The starting design was a 63-residue minibinder of strands and helices, with no reliably predicted way of sitting on its target, the acyl-coenzyme A thioesterase THEM4 from Vibrionales. All structures and outcomes here came from computation, not from measurement.

Target: MLIQRPENHLSCVICGEKKSDNELGLTFNVEKEGVVSTTFTPTNVVQGYQGVMHGGMICSLLDSAMTNCLFSLGVHAMTADLNVRFIHPVPLDQPITILGEFIQQRRGIYQLSSSLTHLGVKLATATAKFVVPKS

Starting binder: SGVKRAEVDTKVTKTGATVTLKGYDKDGNLLRLISLTGDKTNPNYEILKNMTEEQALKLFALE

Structure prediction before any mutation:
């Protein structure tokens, strides 16, 4: 199922339109209701420290997976609280999977989790709270 | 992102560090909260432990 993204998200570095080498253009697939994922092989474009992925990019990938999970549920919300755990270095030139999962919603606050894995091993994880912007 | 200022709070533990980043708009309203945790063996540990306001603003700008 194709995820519908809002127009203000079209320039996102992770899942927005790829206009240069600075954008990844990743598409998340719906694995089941409330679960989305994407797999890609990072290159030196996202390199941080000596052959490993930049920490800021790791945060962005994890947040984007949760944001896209919300898009798949018809929810357009903004990250208000993001918790990231760096577990292991994320290597370049190896396929990695970014997964986002809906956990619960209470009083307009959406709680989600995401993970970055390689060969079934979690290299980084996140949890976040999202809120719908007041119109 | 609308974030114009950031506050950085770093807590070092036995095994790593947790950094809390608070992002504020131009009027001083808290817009975003990011918490980063990593152990001492992670290659991002020194950056995490020594996070600056400028680096925090870059993180807020990515999202």
């Amino acid at each position: 199922m194709l995820i519908q993204r809002p127009e203000n998200h079209l320039s996102c570095v992770i899942c927005g339109e790829k206009k240069s080498d600075n954008e990844l253009g990743l598409t998340f697939n719906v694995e089941k209701e409330g679960v989305v994922s994407t797999t890609f092989t990072p290159t030196n474009v996202v390199q941080g420290y000596q052959g490993v992925m930049h920490g800021g990019m790791i945060c962005s990938l994890l947040d984007s997976a949760m944001t896209n999970c919300l898009f798949s549920l018809g929810v357009h919300a903004m990250t208000a609280d993001l918790n990231v755990r760096f577990i292991h270095p994320v290597p370049l030139d190896q396929p990695i999977t970014i997964l986002g999962e809906f956990i619960q919603q209470r009083r307009g606050i959406y709680q989600l989790s995401s993970s970055l894995t390689h060969l079934g091993v979690k290299l980084a994880t996140a949890t976040a709270k999202f809120v719908v912007p007041k119109s | 992102s609308g974030v114009k200022r950031a506050e950085v709070d770093t807590k070092v533990t036995k095994t790593g560090a947790t950094v809390t980043l608070k992002g504020y708009d131009k009027d001083g309203n808290l817009l975003r909260l990011i918490s980063l945790t990593g152990d001492k063996t992670n290659p991002n540990y020194e950056i995490l432990k020594n996070m600056t306001e400028e680096q925090a603003l870059k993180l807020f700008a990515l999202e």

Each round mutated the reference, meaning the best binder so far, and was judged against it.

## Round 1: positions 35 and 63

S to D at position 35, with E to D at position 63, made predicted binding weaker. The first lay in the binder's third strand, the second at its C-terminus. Neither design had a dependable placement, so contacts could not explain the loss.

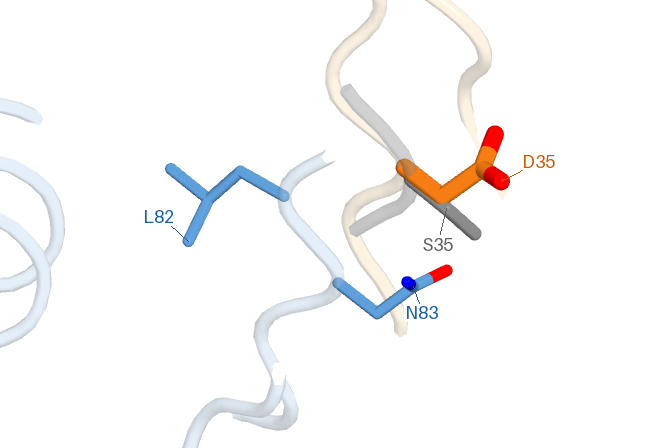
S to D at position 35 near target L82 and N83, with the old side chain gray, the new one orange and the target's residues blue. In every panel, a dashed line is a polar contact in that particular model; the text follows the consensus of the predictions, so the two can differ.

## Round 2: positions 36 and 42

With L to W at strand position 36 and N to V at loop position 42, the binder was predicted to underperform the reference. Its placement stayed uncertain, leaving the cause unknown.

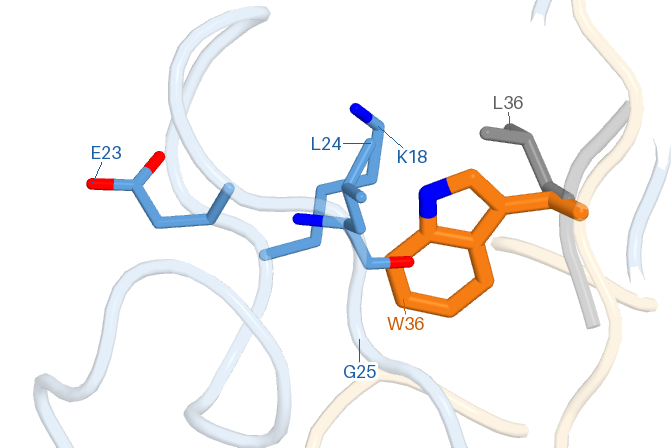
L to W at position 36, the old binder overlaid on the new pose, with target K18, E23, L24 and G25.

## Round 3: position 37

Here T to S at position 37 kept predicted binding steady. S37, in the third strand, made backbone hydrogen bonds with target V84 and F86. This defined placement brought no clear advantage, and threonine stayed.

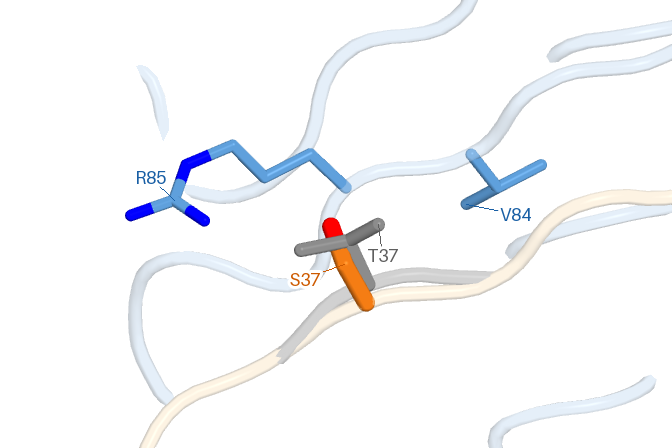
T to S at position 37, with target V84 and R85.

## Round 4: positions 36 and 63

Relative to the reference, L to D at position 36 and E to H at position 63 made the modelled interaction weaker. There were no trustworthy contacts to interpret, and neither mutation could be blamed alone.

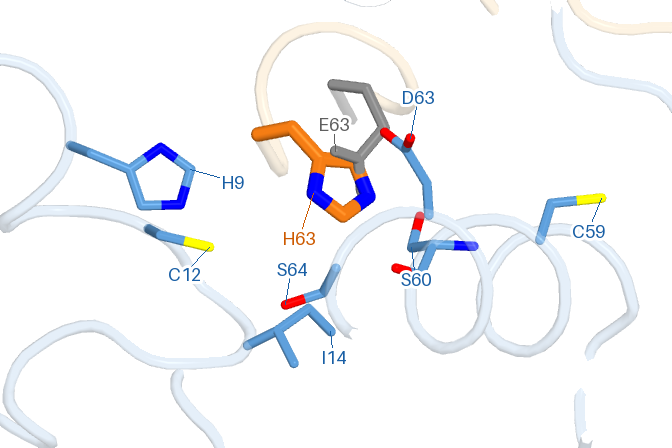
E to H at position 63, with target residues including C59, S60 and D63.

## Round 5: positions 35 and 42

The predicted affinity of the variant with S to W at position 35 and N to V at position 42 came out behind. Both replaced polar side chains with hydrophobic ones, but the placement was too uncertain to say why that failed.

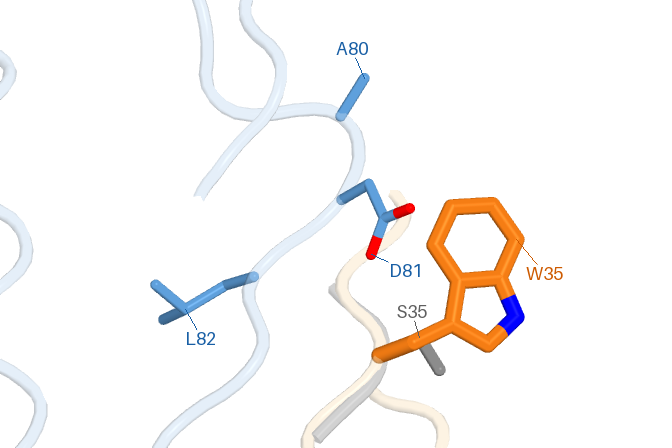
S to W at position 35, the old binder overlaid on the new pose, with target A80, D81 and L82.

## Round 6: positions 38 and 63

G to Y at position 38, with E to D at position 63, weakened computed binding. The third strand gained a large ring and the terminal acid was shortened, again without a reliable structure to explain the result.

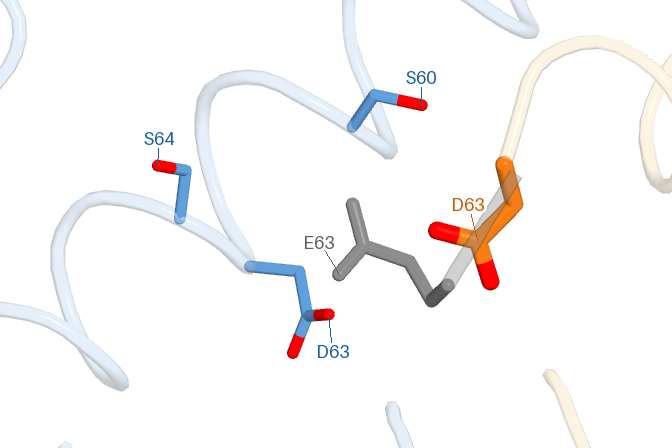
E to D at position 63, with target S60, D63 and S64.

## Round 7: position 38

With G to A at position 38, the binder was predicted to outbind the reference by a wide margin. It now had a defined placement, with A38 against target F86. The added methyl probably offered the ring a small hydrophobic partner, and may also have steadied the strand, since alanine is less flexible than glycine. This became the reference.

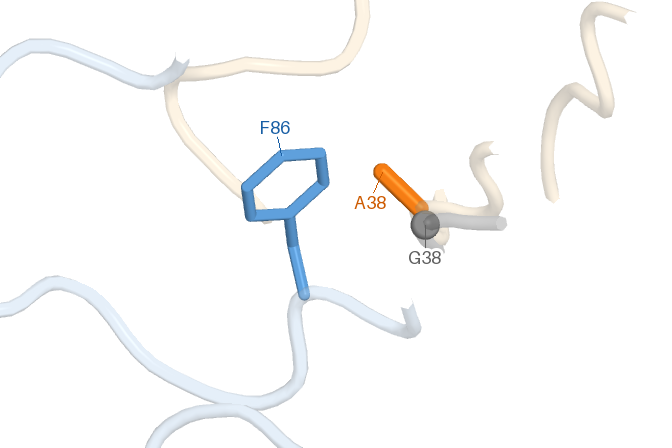
G to A at position 38, with target F86.

## Round 8: positions 33 and 36

Here L to I at position 33 and L to Y at position 36 lowered predicted binding sharply. L33 had made backbone hydrogen bonds with target A80 and L82 and touched D81, while L36 had rested on target V84 and F86. The variant lost its defined placement. Tyrosine may have fitted that hydrophobic patch poorly, though its effect was not isolated.

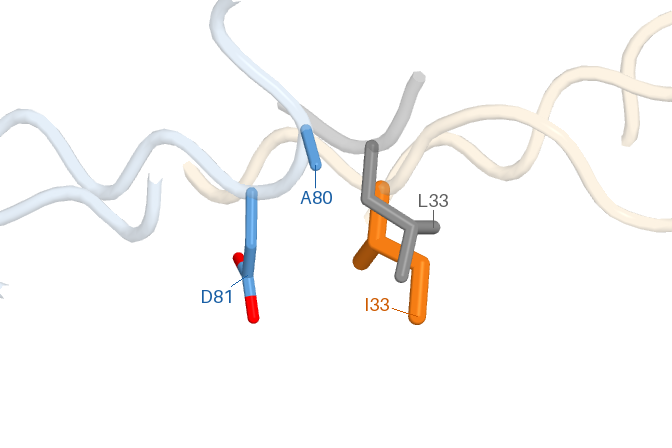
L to I at position 33, with target A80 and D81.

## Round 9: positions 32 and 44

Relative to the reference, R to Q at position 32 and N to W at position 44 weakened the modelled interaction. Q32 lost arginine's hydrogen bond to the backbone of target T79. In the first helix, W44 reached target G55 and I58 as well as F86, but the binder shifted. Its N42 gained hydrogen bonds to the target backbone, while both A38 and N42 stopped packing against target F86. The new contacts apparently did not repay those displaced.

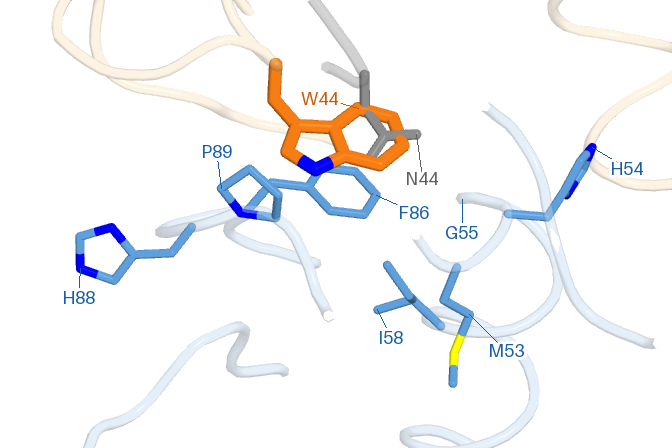
N to W at position 44, with target residues including G55, I58 and F86.

## Round 10: positions 35 and 63

The expected affinity of the variant with S to T at position 35 and E to H at position 63 came out ahead. T35 kept the backbone pairing with target L82 and V84 and added a hydrogen bond to target N83. The binder's E63 had sat near the target's like-charged D63, whereas H63 hydrogen-bonded to it and lay against target C59 and S60. Relief of repulsion plausibly helped, although either mutation could have contributed. Both were carried forward.

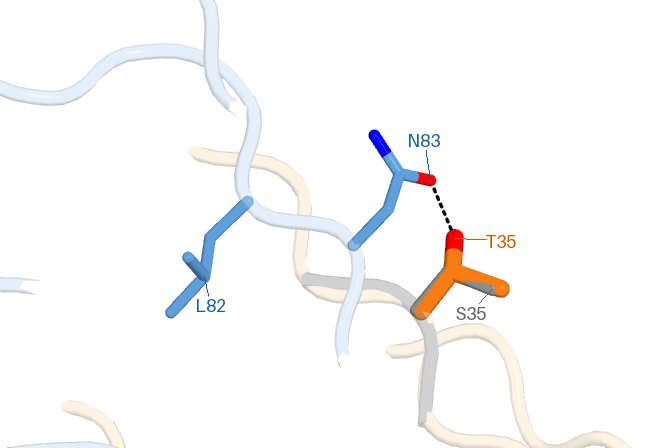
S to T at position 35, with target L82 and N83.

## Round 11: positions 32 and 63

R to E at position 32, with H to N at position 63, left predicted binding about the same. E32 settled against target T79 and A80, which arginine had only grazed. N63 traded histidine's contacts for a hydrogen bond to target S60. The effects were perhaps small or offsetting, and the reference stood.

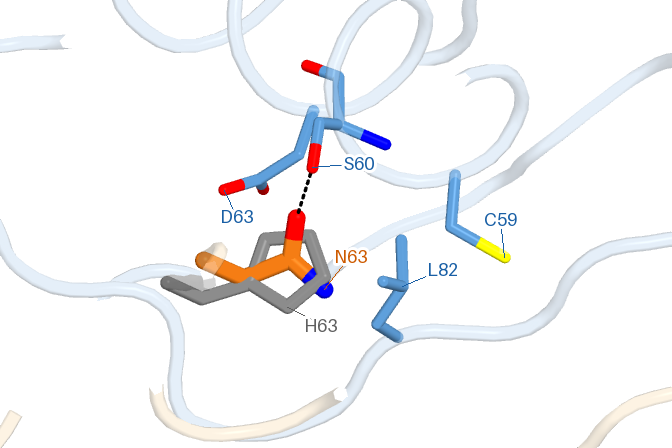
H to N at position 63, with target C59, S60, D63 and L82.

## Round 12: positions 36 and 62

With L to I at both positions 36 and 62, the binder was predicted to fall short of the reference. I36 added contact with target C59, but I62, in the second helix, drew back from target G56. Binder N42 and L48 also left target F86. These side chains are equal in size, so shape probably mattered.

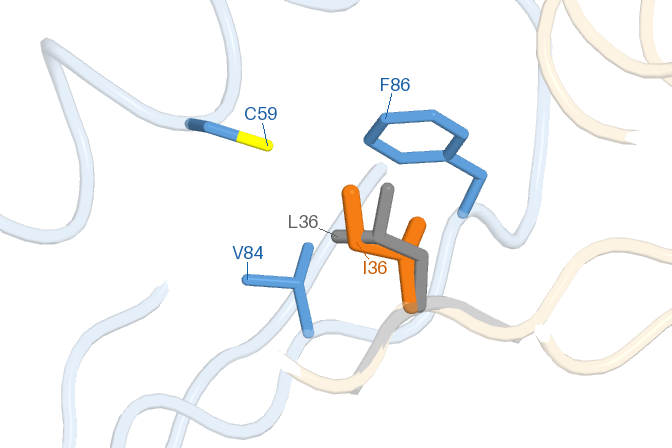
L to I at position 36, with target C59, V84 and F86.

## Round 13: positions 34 and 38

Here I to L at position 34 and A to I at position 38 greatly lowered computed binding. They still touched target L82 and F86, respectively, but binder N42 and N44 lost their packing against F86. The bulkier I38 may have crowded out its neighbours, though L34 could have shared the blame.

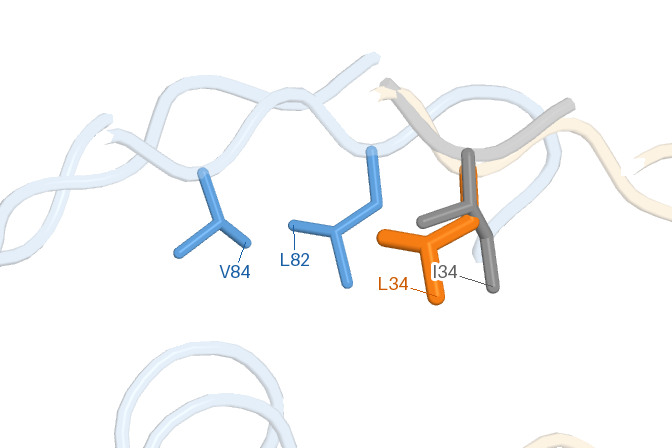
I to L at position 34, with target L82 and V84.

## Round 14: positions 36 and 47

Relative to the reference, L to F at position 36 and I to T at position 47 made the predicted interaction weaker. F36 reached target C59, while binder L59 lost that contact and L62 left target G56. In the first helix, I47 had touched target Y49, but the smaller, polar T47 found no lasting partner. Lost packing plausibly outweighed the gain.

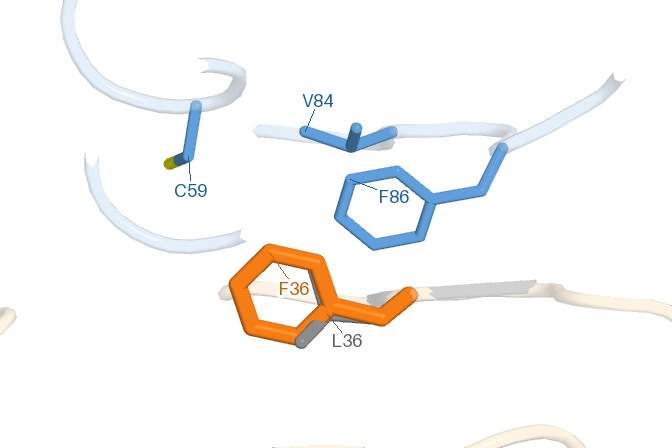
L to F at position 36, with target C59, V84 and F86.

## Round 15: position 32

The predicted affinity of the variant with R to Q at position 32 came out even. Q32 hydrogen-bonded to the backbone of target T79, which arginine only brushed, but was not kept. This tolerance suggested that W44 had caused the loss in round 9, albeit on a different reference.

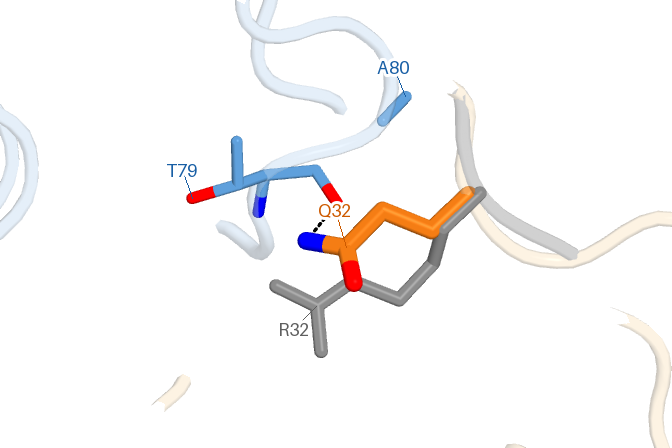
R to Q at position 32, with target T79 and A80.

## Round 16: positions 33 and 47

L to T at position 33, with I to W at position 47, made predicted binding stronger. T33 lost contact with target D81 but preserved the backbone pairing. W47 exchanged target Y49 for H54, G55, G56 and F86. Glycines leave the backbone exposed, which may have suited a broad, flat ring, though the mutations were not tested separately. Binder T35 lost its hydrogen bond to target N83, suggesting that bond was dispensable. Both mutations were kept.

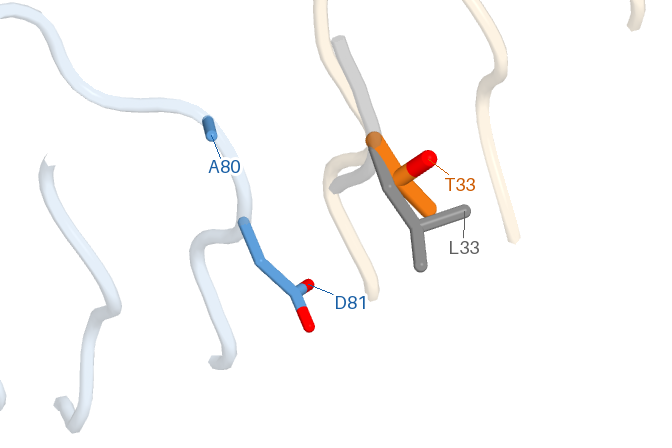
L to T at position 33, with target A80 and D81.

## Round 17: position 36

With L to W at position 36, the binder was predicted to trail the reference by far. W36 kept target V84 and F86 and added C59, but binder L59 lost target G56 and C59, and binder N42 lost target F86. The large ring probably disrupted the surrounding packing.

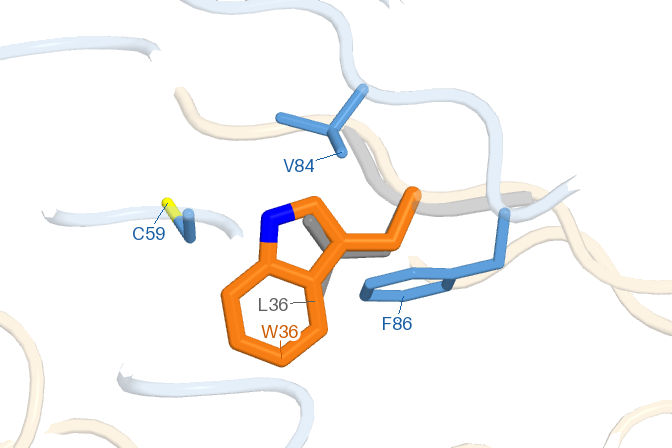
L to W at position 36, with target C59, V84 and F86.

## What the predictions favored

The best design came from round 16 and was predicted to bind far better than the start. Its mutations were T33, T35, A38, W47 and H63.

Final binder: SGVKRAEVDTKVTKTGATVTLKGYDKDGNLLRTITLTADKTNPNYEWLKNMTEEQALKLFALH

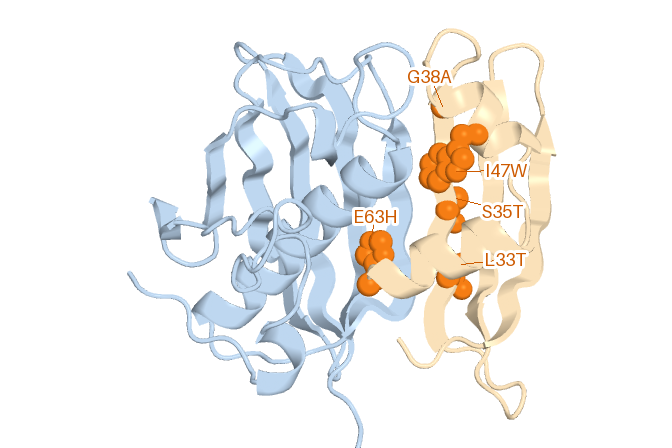
The final complex, with the target pale blue, the binder pale orange and side chains that differ from the start as orange spheres.

The predictions favored a binder strand paired, through the backbone at positions 33, 35 and 37, with target A80, L82, V84 and F86. Threonine, a good strand former, suited these positions. Between them, hydrophobic I34, L36 and A38 covered target L82, V84 and F86. Target F86 was the hub, also contacted by binder N42, N44, W47 and L48.

The clearest preferences were for small alanine at position 38 and leucine at 36, where every variant with a replacement did worse. Paired mutations also supported a broad aromatic at 47 and a neutral polar residue at 63, while position 32 tolerated several polar side chains. The predictions argued against an acid near target D63, and against extra bulk at binder positions 36, 38 or 44 that displaced neighbours from target F86.